A surface that mixes positive charge with nonpolar patches poses a chemical problem: a binder has to cover the greasy parts while leaving each charged group with water or a polar partner. The site considered here, on the UPF0102 protein SAMN05421505_105237 from Streptosporangiales, has this character. Across a helix and nearby loops, arginines and lysines lie among alanines, aromatic rings and flexible glycines.

Target sequence: MAAKDVLGRDGEQVAVDYLVSNGMQILDRNWRCRYGEIDVVALDRGSLVVVEVKTRSGRTHGTAFESVTPAKVARLRALAAKWAYARRLKGGVGGRTAFDAIRVDVVALERVANTYSLRHERGVA

Starting antibody Fv: VH: EVQLVQSGAEVKKPGSSVKVSCKASGGSFSFSVFSWVRQAPGQGLEWMGGIMPIVGEENYAQKFQGRVTITADESTSTAYMELSSLRSEDTAVYYCARLNIGDPLSNRYSWGQGTLVTVSS VL: NFMLTQPHSVSESPGKTVTISCTRSSGSIGDFSVYWYQQRPGSAPTTVIYRDSNRPSGVPDRFSGSIDSSSNSASLTISGLKTEDEADYYCQSYADFEPLIVFGGGTKLTVL

Here is the predicted structure of the unmutated complex.
């Protein structure tokens, strides 16, 4: 397994733990469909939140993360709608999630030794 | 409460096209999934296709592939269904139906009043 | 693709209970939501059951929906039948993740 792949998996769990500690409910992770993928789907006070998790190695400490492009934001919003519809097609509790907005967040992680520096950009779109 | 108001009845000749509109009021158009369903006289409900406007993705029943076009206009909160190469067996009431993916109580479809399309020479 | 099979007609007396079945030909009935619609003559359909067993507001609690995985079917049960319940009833479900919709053939309910 590539070092980036291992780092990304560790970083995603750090992001999830952070989001939960900030009162967000995790609804799904690593969701895929034929149009793309979502790292984390969460609920935050009536907003359905798609969270893009970005991870970099510690060798780039202090380097600014690139912003998520407008095109990527649009795709993530569309994927959120597809996720929500798929959950309503299936039985069970997932189809009962209420929201009145879709939001895209970014959680940026920089690994330094055995820890992470974390930044949460809320509502990039 | 969401209301769906469809365009009026139409009489068409074989070989022509018809475009039925469905205007949504109340609720969010962005989080809608629209379906078009027709019912020939004395027959059951038949799904023709649908659209999720926020994605811009259409899906069609195989029977109608190539003859039906479904579109949506967010600026007017209106969905459209156009059926081409009309035949007498296309005489039916055409319904739009809507599901709002963001409303927990909207797992039910809301239905328009229906549009009668009569195809005769 | 799959089919949803309903009885063509059912009848029962006022005050009694009727059950309308909806059997899925392939795939699991429990994997996708089932909707039930009532259509009175000359009217648009209205939803009486959504996501297997839920009633919209305004639908009497004598309407109930259920799923039976062993027979791969859904059921609409109407207790305390009233003459205004006389209508056509359709079940509806989905093929998969995409918005492919299938209706049952419909059941004419007569209340005698």
């Amino acid at each position: 397994m590539a070092a980036k792949d291992v780092l990304g998996r560790d970083g995603e769990q750090v992001a999830v733990d952070y989001l939960v500690s900030n009162g967000m409910q995790i609804l799904d992770r690593n969701w895929r469909c034929r149009y793309g993928e979502i790292d984390v789907v969460a609920l935050d006070r009536g907003s359905l939140v798609v969270v893009e998790v970005k991870t970099r190695s510690g060798r780039t400490h202090g380097t600014a993360f690139e912003s998520v492009t407008p095109a990527k934001v649009a795709r993530l919003r569309a994927l959120a709608a597809k996720w929500a519809y798929a959950r309503r097609l299936k039985g069970g509790v997932g189809g009962r999630t209420a929201f009145d907005a879709i939001r895209v967040d970014v959680v940026a992680l920089e690994r330094v030794a055995n820890t992470y520096s974390l930044r949460h950009e809320r509502g990039v779109a | 409460e969401v209301q769906l108001v469809q365009s009026g009845a139409e009489v068409k000749k074989p070989g022509s096209s018809v475009k039925v509109s469905c205007k949504a009021s109340g609720g969010s158009f962005s989080f809608s999934v629209f379906s078009w369903v027709r019912q020939a006289p004395g027959q059951g409900l038949e799904w023709m296709g649908g659209i999720m406007p926020i994605v811009g993705e259409e899906n069609y029943a195989q029977k109608f592939q190539g003859r039906v076009t479904i579109t949506a206009d967010e600026s007017t909160s209106t969905a459209y269904m156009e059926l081409s190469s009309l035949r007498s067996e296309d005489t039916a009431v055409y319904y739009c139906a809507r599901l709002n993916i963001g409303d927990p109580l909207s797992n039910r479809y809301s239905w328009g009043q229906g549009t009668l399309v009569t195809v005769s020479s | 693709n799959f089919m949803l099979t309903q009885p063509h007609s059912v009848s029962e007396s006022p005050g009694k209970t009727v059950t309308i079945s909806c059997t899925r030909s392939s795939g699991s009935i429990g994997d996708f939501s089932v909707y039930w619609y009532q259509q009175r003559p000359g009217s648009a359909p209205t939803t009486v059951i959504y996501r297997d067993s839920n009633r919209p507001s305004g639908v009497p609690d004598r309407f109930s929906g259920s799923i039976d995985s062993s027979s791969n079917s859904a059921s609409l049960t109407i207790s305390g039948l009233k003459t205004e319940d006389e209508a056509d009833y359709y079940c509806q479900s989905y093929a998969d993740f995409e918005p492919l919709i299938v209706f049952g053939g419909g059941t004419k309910l007569t209340v005698l």

The structures and outcomes below are all computed rather than measured, so read every effect on binding as a prediction. Antibody residues are labeled heavy or light and numbered sequentially along each chain. Each design is compared with its parent, the best design so far.

## Design 1: heavy M52L and light S33A

Heavy M52L with light S33A leaves predicted binding about the same. In CDR-H2, heavy M52 rests against A81 and Y85 of the target helix, whereas leucine touches target K82. In CDR-L1, removing the hydroxyl of light S33 costs its hydrogen bonds to the backbone of target R88 and L89, but the backbone-to-backbone bond with L89 survives. The changes may be individually mild or may offset each other. Neither is carried forward.

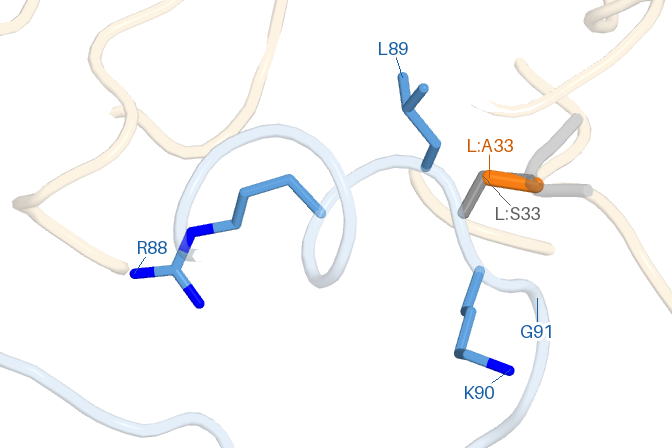
Light S33A beside target R88, L89, K90 and G91, with the old side chain in gray, the new one in orange and the target residues in blue. Here and below, any dashes link polar atoms that lie close in one sampled model; some don't hold up in repeat predictions, and the text doesn't count them.

## Design 2: light F97S

Light F97S has essentially no predicted effect. Neither phenylalanine nor serine at this CDR-L3 position keeps a lasting contact with the target, which probably explains why losing a whole ring matters so little. The parent stays.

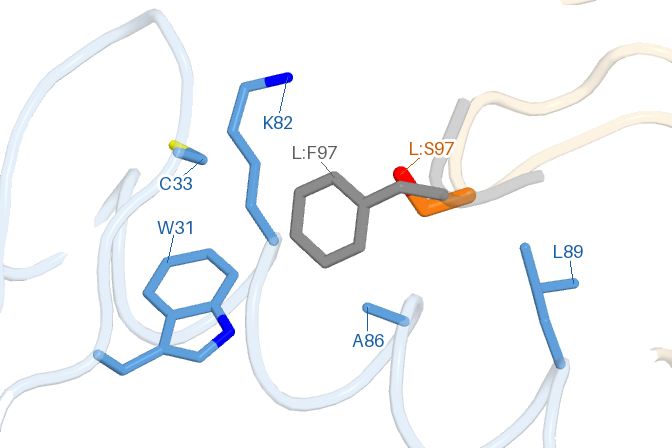
Light F97S with target W31, C33, K82, A86 and L89.

## Design 3: heavy I101R

With heavy I101R, the antibody is predicted to bind far worse. In the parent, this CDR-H3 isoleucine lies against target A81 and Y85, and its backbone hydrogen-bonds to target R88. The variant cannot be placed reliably, so its contacts are unknown. A long, positive side chain plausibly suits neither the nonpolar patch nor the target arginine beside it. Isoleucine is retained.

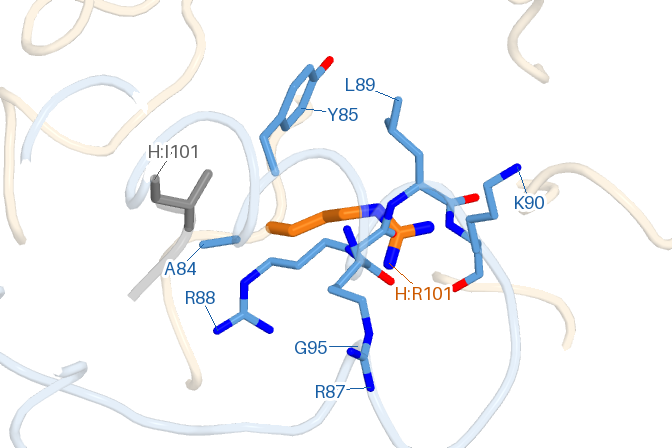
Heavy I101R laid onto the parent's pose, near target A84, Y85, R87 and R88.

## Design 4: heavy F31Y and light Y94L/D96I

The predicted effect of heavy F31Y with light Y94L/D96I is negative. Heavy F31, in CDR-H1, originally covers target F99 through I102. In CDR-L3, light Y94 touches target L89, while light D96 has no regular partner. The changes add a hydroxyl to one packing ring, replace another ring and remove a charge. Without a trustworthy pose the cause remains open, and all three are dropped.

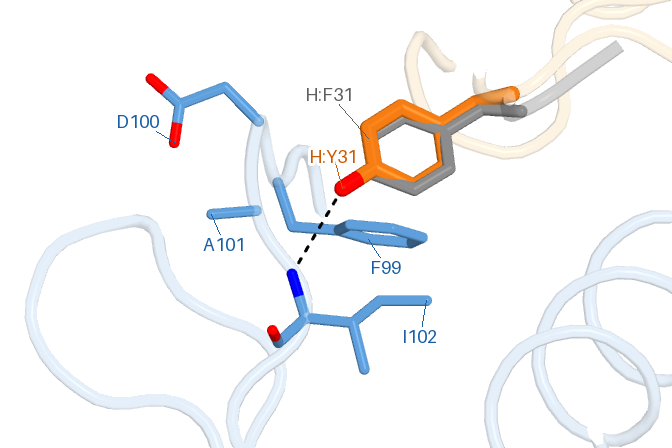
Heavy F31Y with target F99, D100, A101 and I102.

## Design 5: heavy V55R/E57Y

Heavy V55R/E57Y is predicted to bind much worse. In the parent's CDR-H2, heavy V55 sits on target A78, while heavy E57 forms a salt bridge with target K82 and a hydrogen bond with target Y35. The new arrangement is uncertain, but removing an acid and adding a base next to a lysine probably spoils the charge match. Extra bulk could also contribute. The pair is discarded.

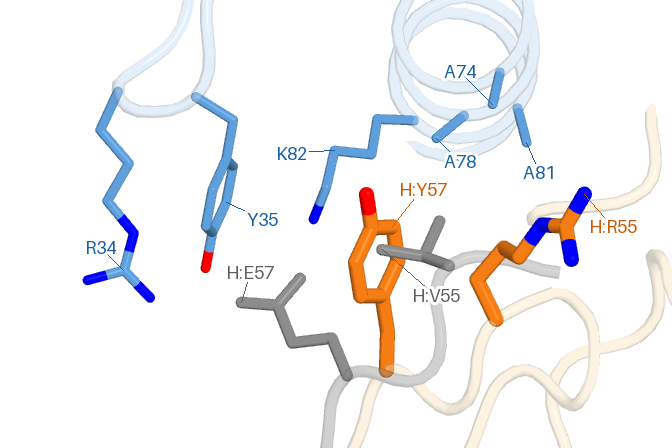
Heavy V55R/E57Y superimposed on the parent's pose, with target R34, Y35, A78 and K82.

## Design 6: heavy I101E and light D31I/F97R

Combining heavy I101E with light D31I/F97R has a strongly negative predicted effect, and the parent stands. No dependable pose emerges. Of the original residues, light D31 only grazes target L89, K90 and G91, and light F97 has no stable contact, so suspicion falls on heavy I101. Together with design 3, this suggests that target A81 and Y85 prefer a hydrocarbon neighbor to either charge, although the light changes may share the blame.

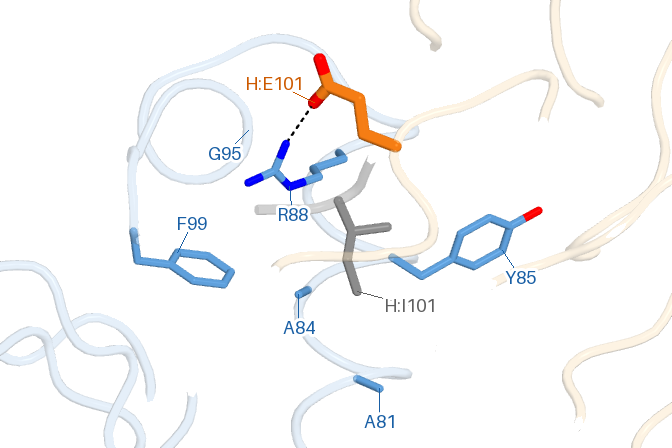
Heavy I101E among target A81, A84, Y85 and R88.

## Design 7: heavy G102L

Heavy G102L is predicted to bind better. Glycine at this CDR-H3 position offers a backbone hydrogen bond to target F99. That bond is absent from the new model, but leucine reaches target I102, on a strand. Nearby, heavy F31 leaves target F99, D100 and A101 and gains A81, heavy I54 meets target A78, and heavy V55 meets target Y35. The benefit probably comes from burying more nonpolar surface, both directly and through these adjustments. This design becomes the parent.

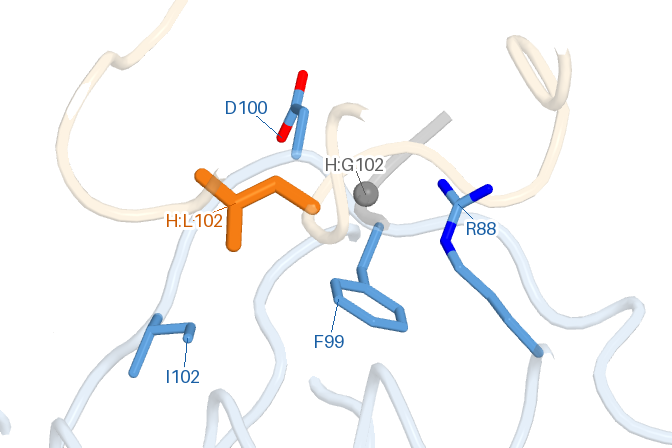
Heavy G102L with target R88, F99, D100 and I102.

## Design 8: heavy D103N and light F32H/E98D

For heavy D103N with light F32H/E98D, the predicted effect is negative. All three positions are peripheral. Heavy 103 still brushes target R88 but no longer F99, light 32 stays loosely against the target loop around L89 and G91, and light D98 just reaches target R34. Such faint contacts do not explain the loss, though neutralizing an aspartate near target R88 could weaken electrostatic attraction. None of the changes is kept.

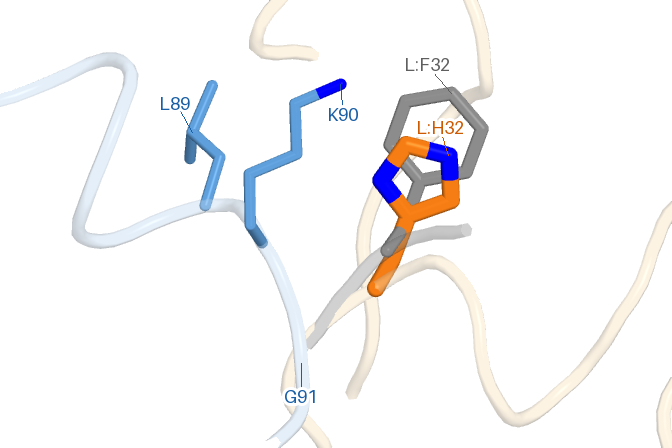
Light F32H beside target L89, K90 and G91.

## Design 9: heavy N100S/R108S and light S33A

Heavy N100S/R108S with light S33A has a positive predicted effect. Where heavy N100 only skims target R88, the serine's backbone hydrogen-bonds to it. Heavy 108 makes no persistent contact in either form, but shedding its positive charge may help near a basic site. Light A33 gives up the hydroxyl's bonds, keeps the backbone bond to target L89 and nestles against that residue. Elsewhere, light R51 gains contact with target T97, and heavy P104 leaves target A98 and F99. This comparison cannot apportion the credit, and all three changes enter the new parent.

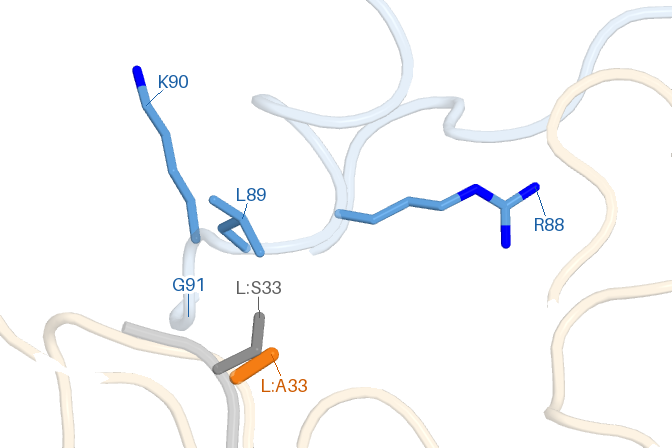
Light S33A alongside target R88 through G91.

## Design 10: heavy S106N and light Y94L

The design carrying heavy S106N and light Y94L is predicted to bind worse and is set aside. Heavy 106 loses a marginal contact with target R88. Light L94 still touches target L89, as the tyrosine does, but heavy L99 separates from target Y85 and light R51 from target T97. The tyrosine ring may support the surrounding packing. That would also fit design 4, although light Y94L is not tested alone in either case.

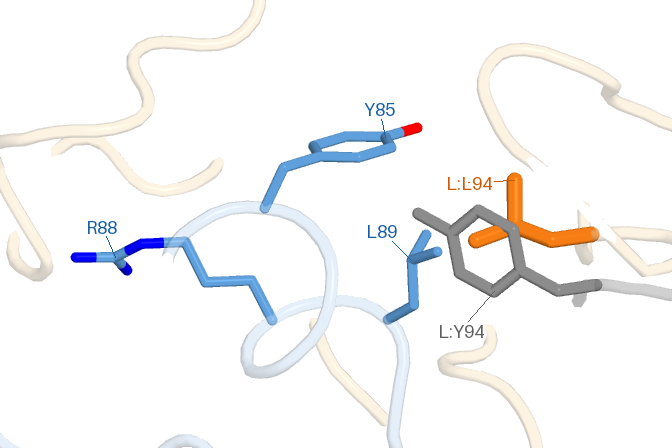
Light Y94L with target Y85, R88 and L89.

## Design 11: heavy I54E and light A33P

Heavy I54E together with light A33P is predicted to bind far worse. Heavy 54 exchanges its contact with target A78 for one with A81 and a salt bridge to R77. Light P33 still touches target L89, but the backbone hydrogen bond disappears, consistent with proline's missing amide hydrogen and restricted geometry. The antibody also shifts, and heavy F31 loses target R77 and A81. The new salt bridge apparently cannot offset these disruptions, so the parent is unchanged.

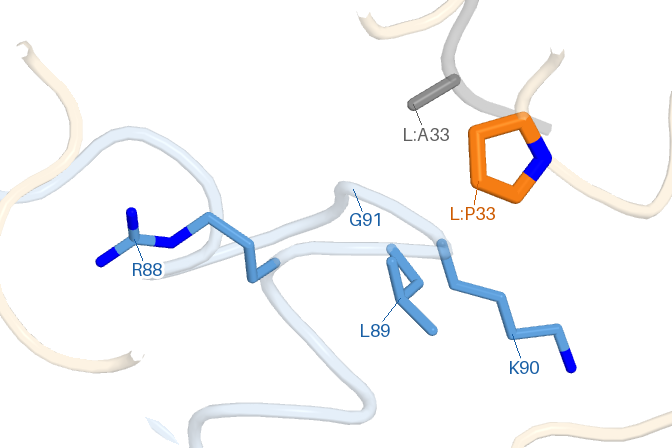
Light A33P next to target R88, L89, K90 and G91.

## Design 12: light A33S

Restoring serine with light A33S is predicted to be about neutral. The hydroxyl bonds to the backbone of target R88 and K90, replacing alanine's packing against L89, while the backbone bond to L89 persists. Since a hydroxyl must give up water to make such bonds, its net gain can be small. This reversal suggests that the improvement in design 9 comes from one or both heavy changes. Alanine stays.

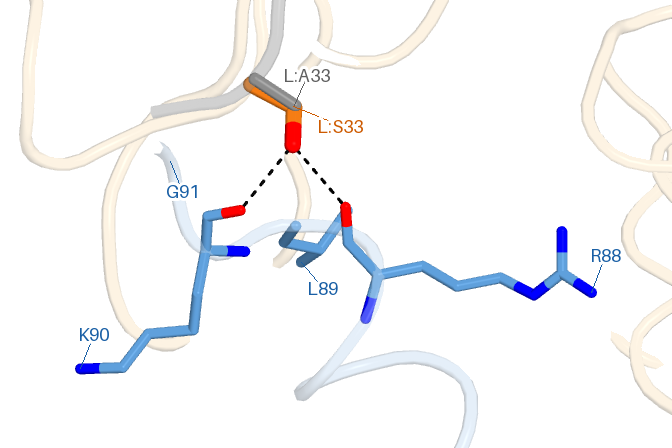
Light A33S with the target segment from R88 to G91.

## Design 13: heavy L102K and light A33V

The predicted effect is negative for heavy L102K with light A33V. In this parent, heavy L102 has both a backbone bond to target F99 and a nonpolar contact with target I102. Lysine keeps the bond, lies along target F99 and D100 and hydrogen-bonds to the D100 backbone, but abandons I102. Light V33 preserves alanine's contacts, although light D52 loses its bond to target G92. Lost hydrophobic packing is a plausible cause, as is crowding by valine. Both changes are dropped.

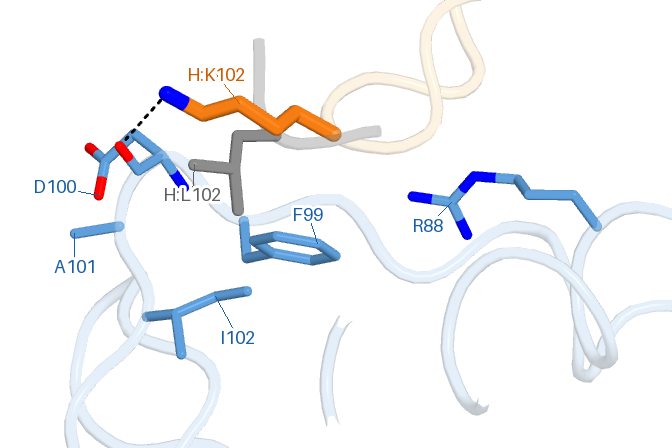
Heavy L102K with target R88 and F99 through I102.

## Design 14: heavy E57L and light R51D

Heavy E57L with light R51D is predicted to bind worse. Leucine maintains contact with target Y35 but cannot replace the glutamate's salt bridges to target R34 and K82. In CDR-L2, light D51 loses the arginine's contact with target T97 and only grazes R88 and G92. Moving an acid from one region to another seems a poor substitute for well-placed charge pairs, though either change could be responsible. The parent is retained.

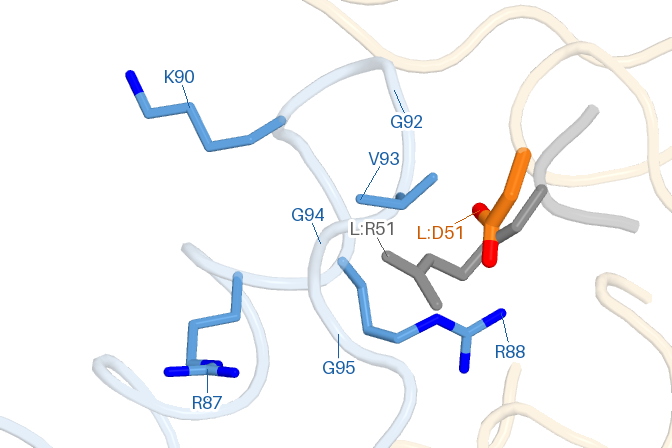
Light R51D near target R87, R88, K90 and G92.

## Design 15: heavy F31L/V55L

With heavy F31L/V55L, the antibody is predicted to bind better. The smaller heavy L31 keeps target I102 while releasing R77 and A81. The longer heavy L55 holds target A78 and K82 and adds Y35. Heavy I54 now touches target R77, and light R51 hydrogen-bonds to target T97. Redistributing nonpolar bulk appears to improve the fit, but the two contributions cannot be separated. Both changes are kept.

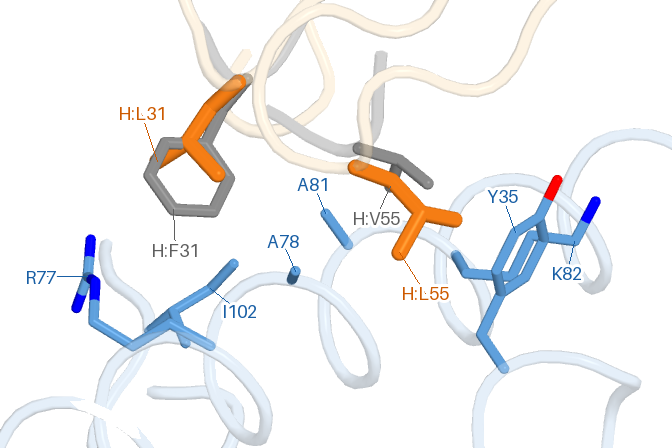
Heavy F31L/V55L with target Y35, R77, A78, A81, K82 and I102.

## What the predictions favor

Design 15 is the best overall and is predicted to bind far better than the start, with a confidently modeled interface. It carries heavy F31L/V55L/N100S/G102L/R108S and light S33A.

Final sequence: VH: EVQLVQSGAEVKKPGSSVKVSCKASGGSFSLSVFSWVRQAPGQGLEWMGGIMPILGEENYAQKFQGRVTITADESTSTAYMELSSLRSEDTAVYYCARLSILDPLSNSYSWGQGTLVTVSS VL: NFMLTQPHSVSESPGKTVTISCTRSSGSIGDFAVYWYQQRPGSAPTTVIYRDSNRPSGVPDRFSGSIDSSSNSASLTISGLKTEDEADYYCQSYADFEPLIVFGGGTKLTVL

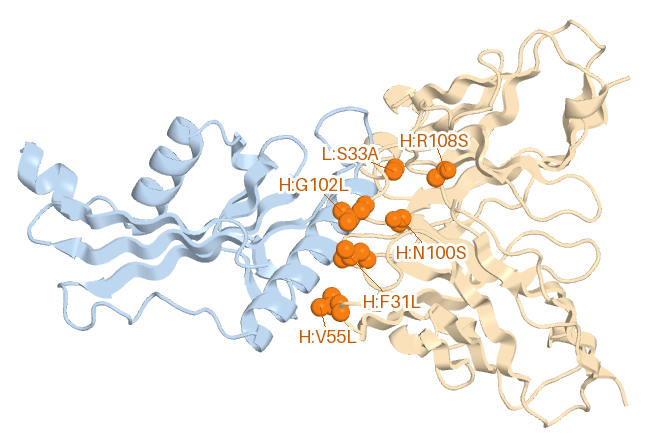
The whole final complex, with the target in pale blue, the antibody in pale orange and side chains that differ from the start as orange spheres.

The predictions favor a nonpolar core supplied mostly by the heavy chain. Heavy V33, M52, L99 and I101 gather around target Y85, heavy I54 and L55 cover the helix near target A78, and leucines at heavy 31 and 102 meet target I102.

Around this core, they favor well-placed polar partners: an acid at heavy 57 for target R34 and K82, and hydrogen bonds to target R88 from heavy N107 and the backbones of heavy S100 and I101. Target L89 is best served by tyrosine at light 94 and a small residue at light 33, either alanine or serine, that preserves the backbone bond.

The clearest thing to avoid is arginine at heavy 101. Combined changes also caution against an acid there, charges at heavy 54, 55 or 102, loss of heavy E57, and proline at light 33. On this modeled surface, a new polar contact is a poor bargain when it costs established packing or a backbone bond.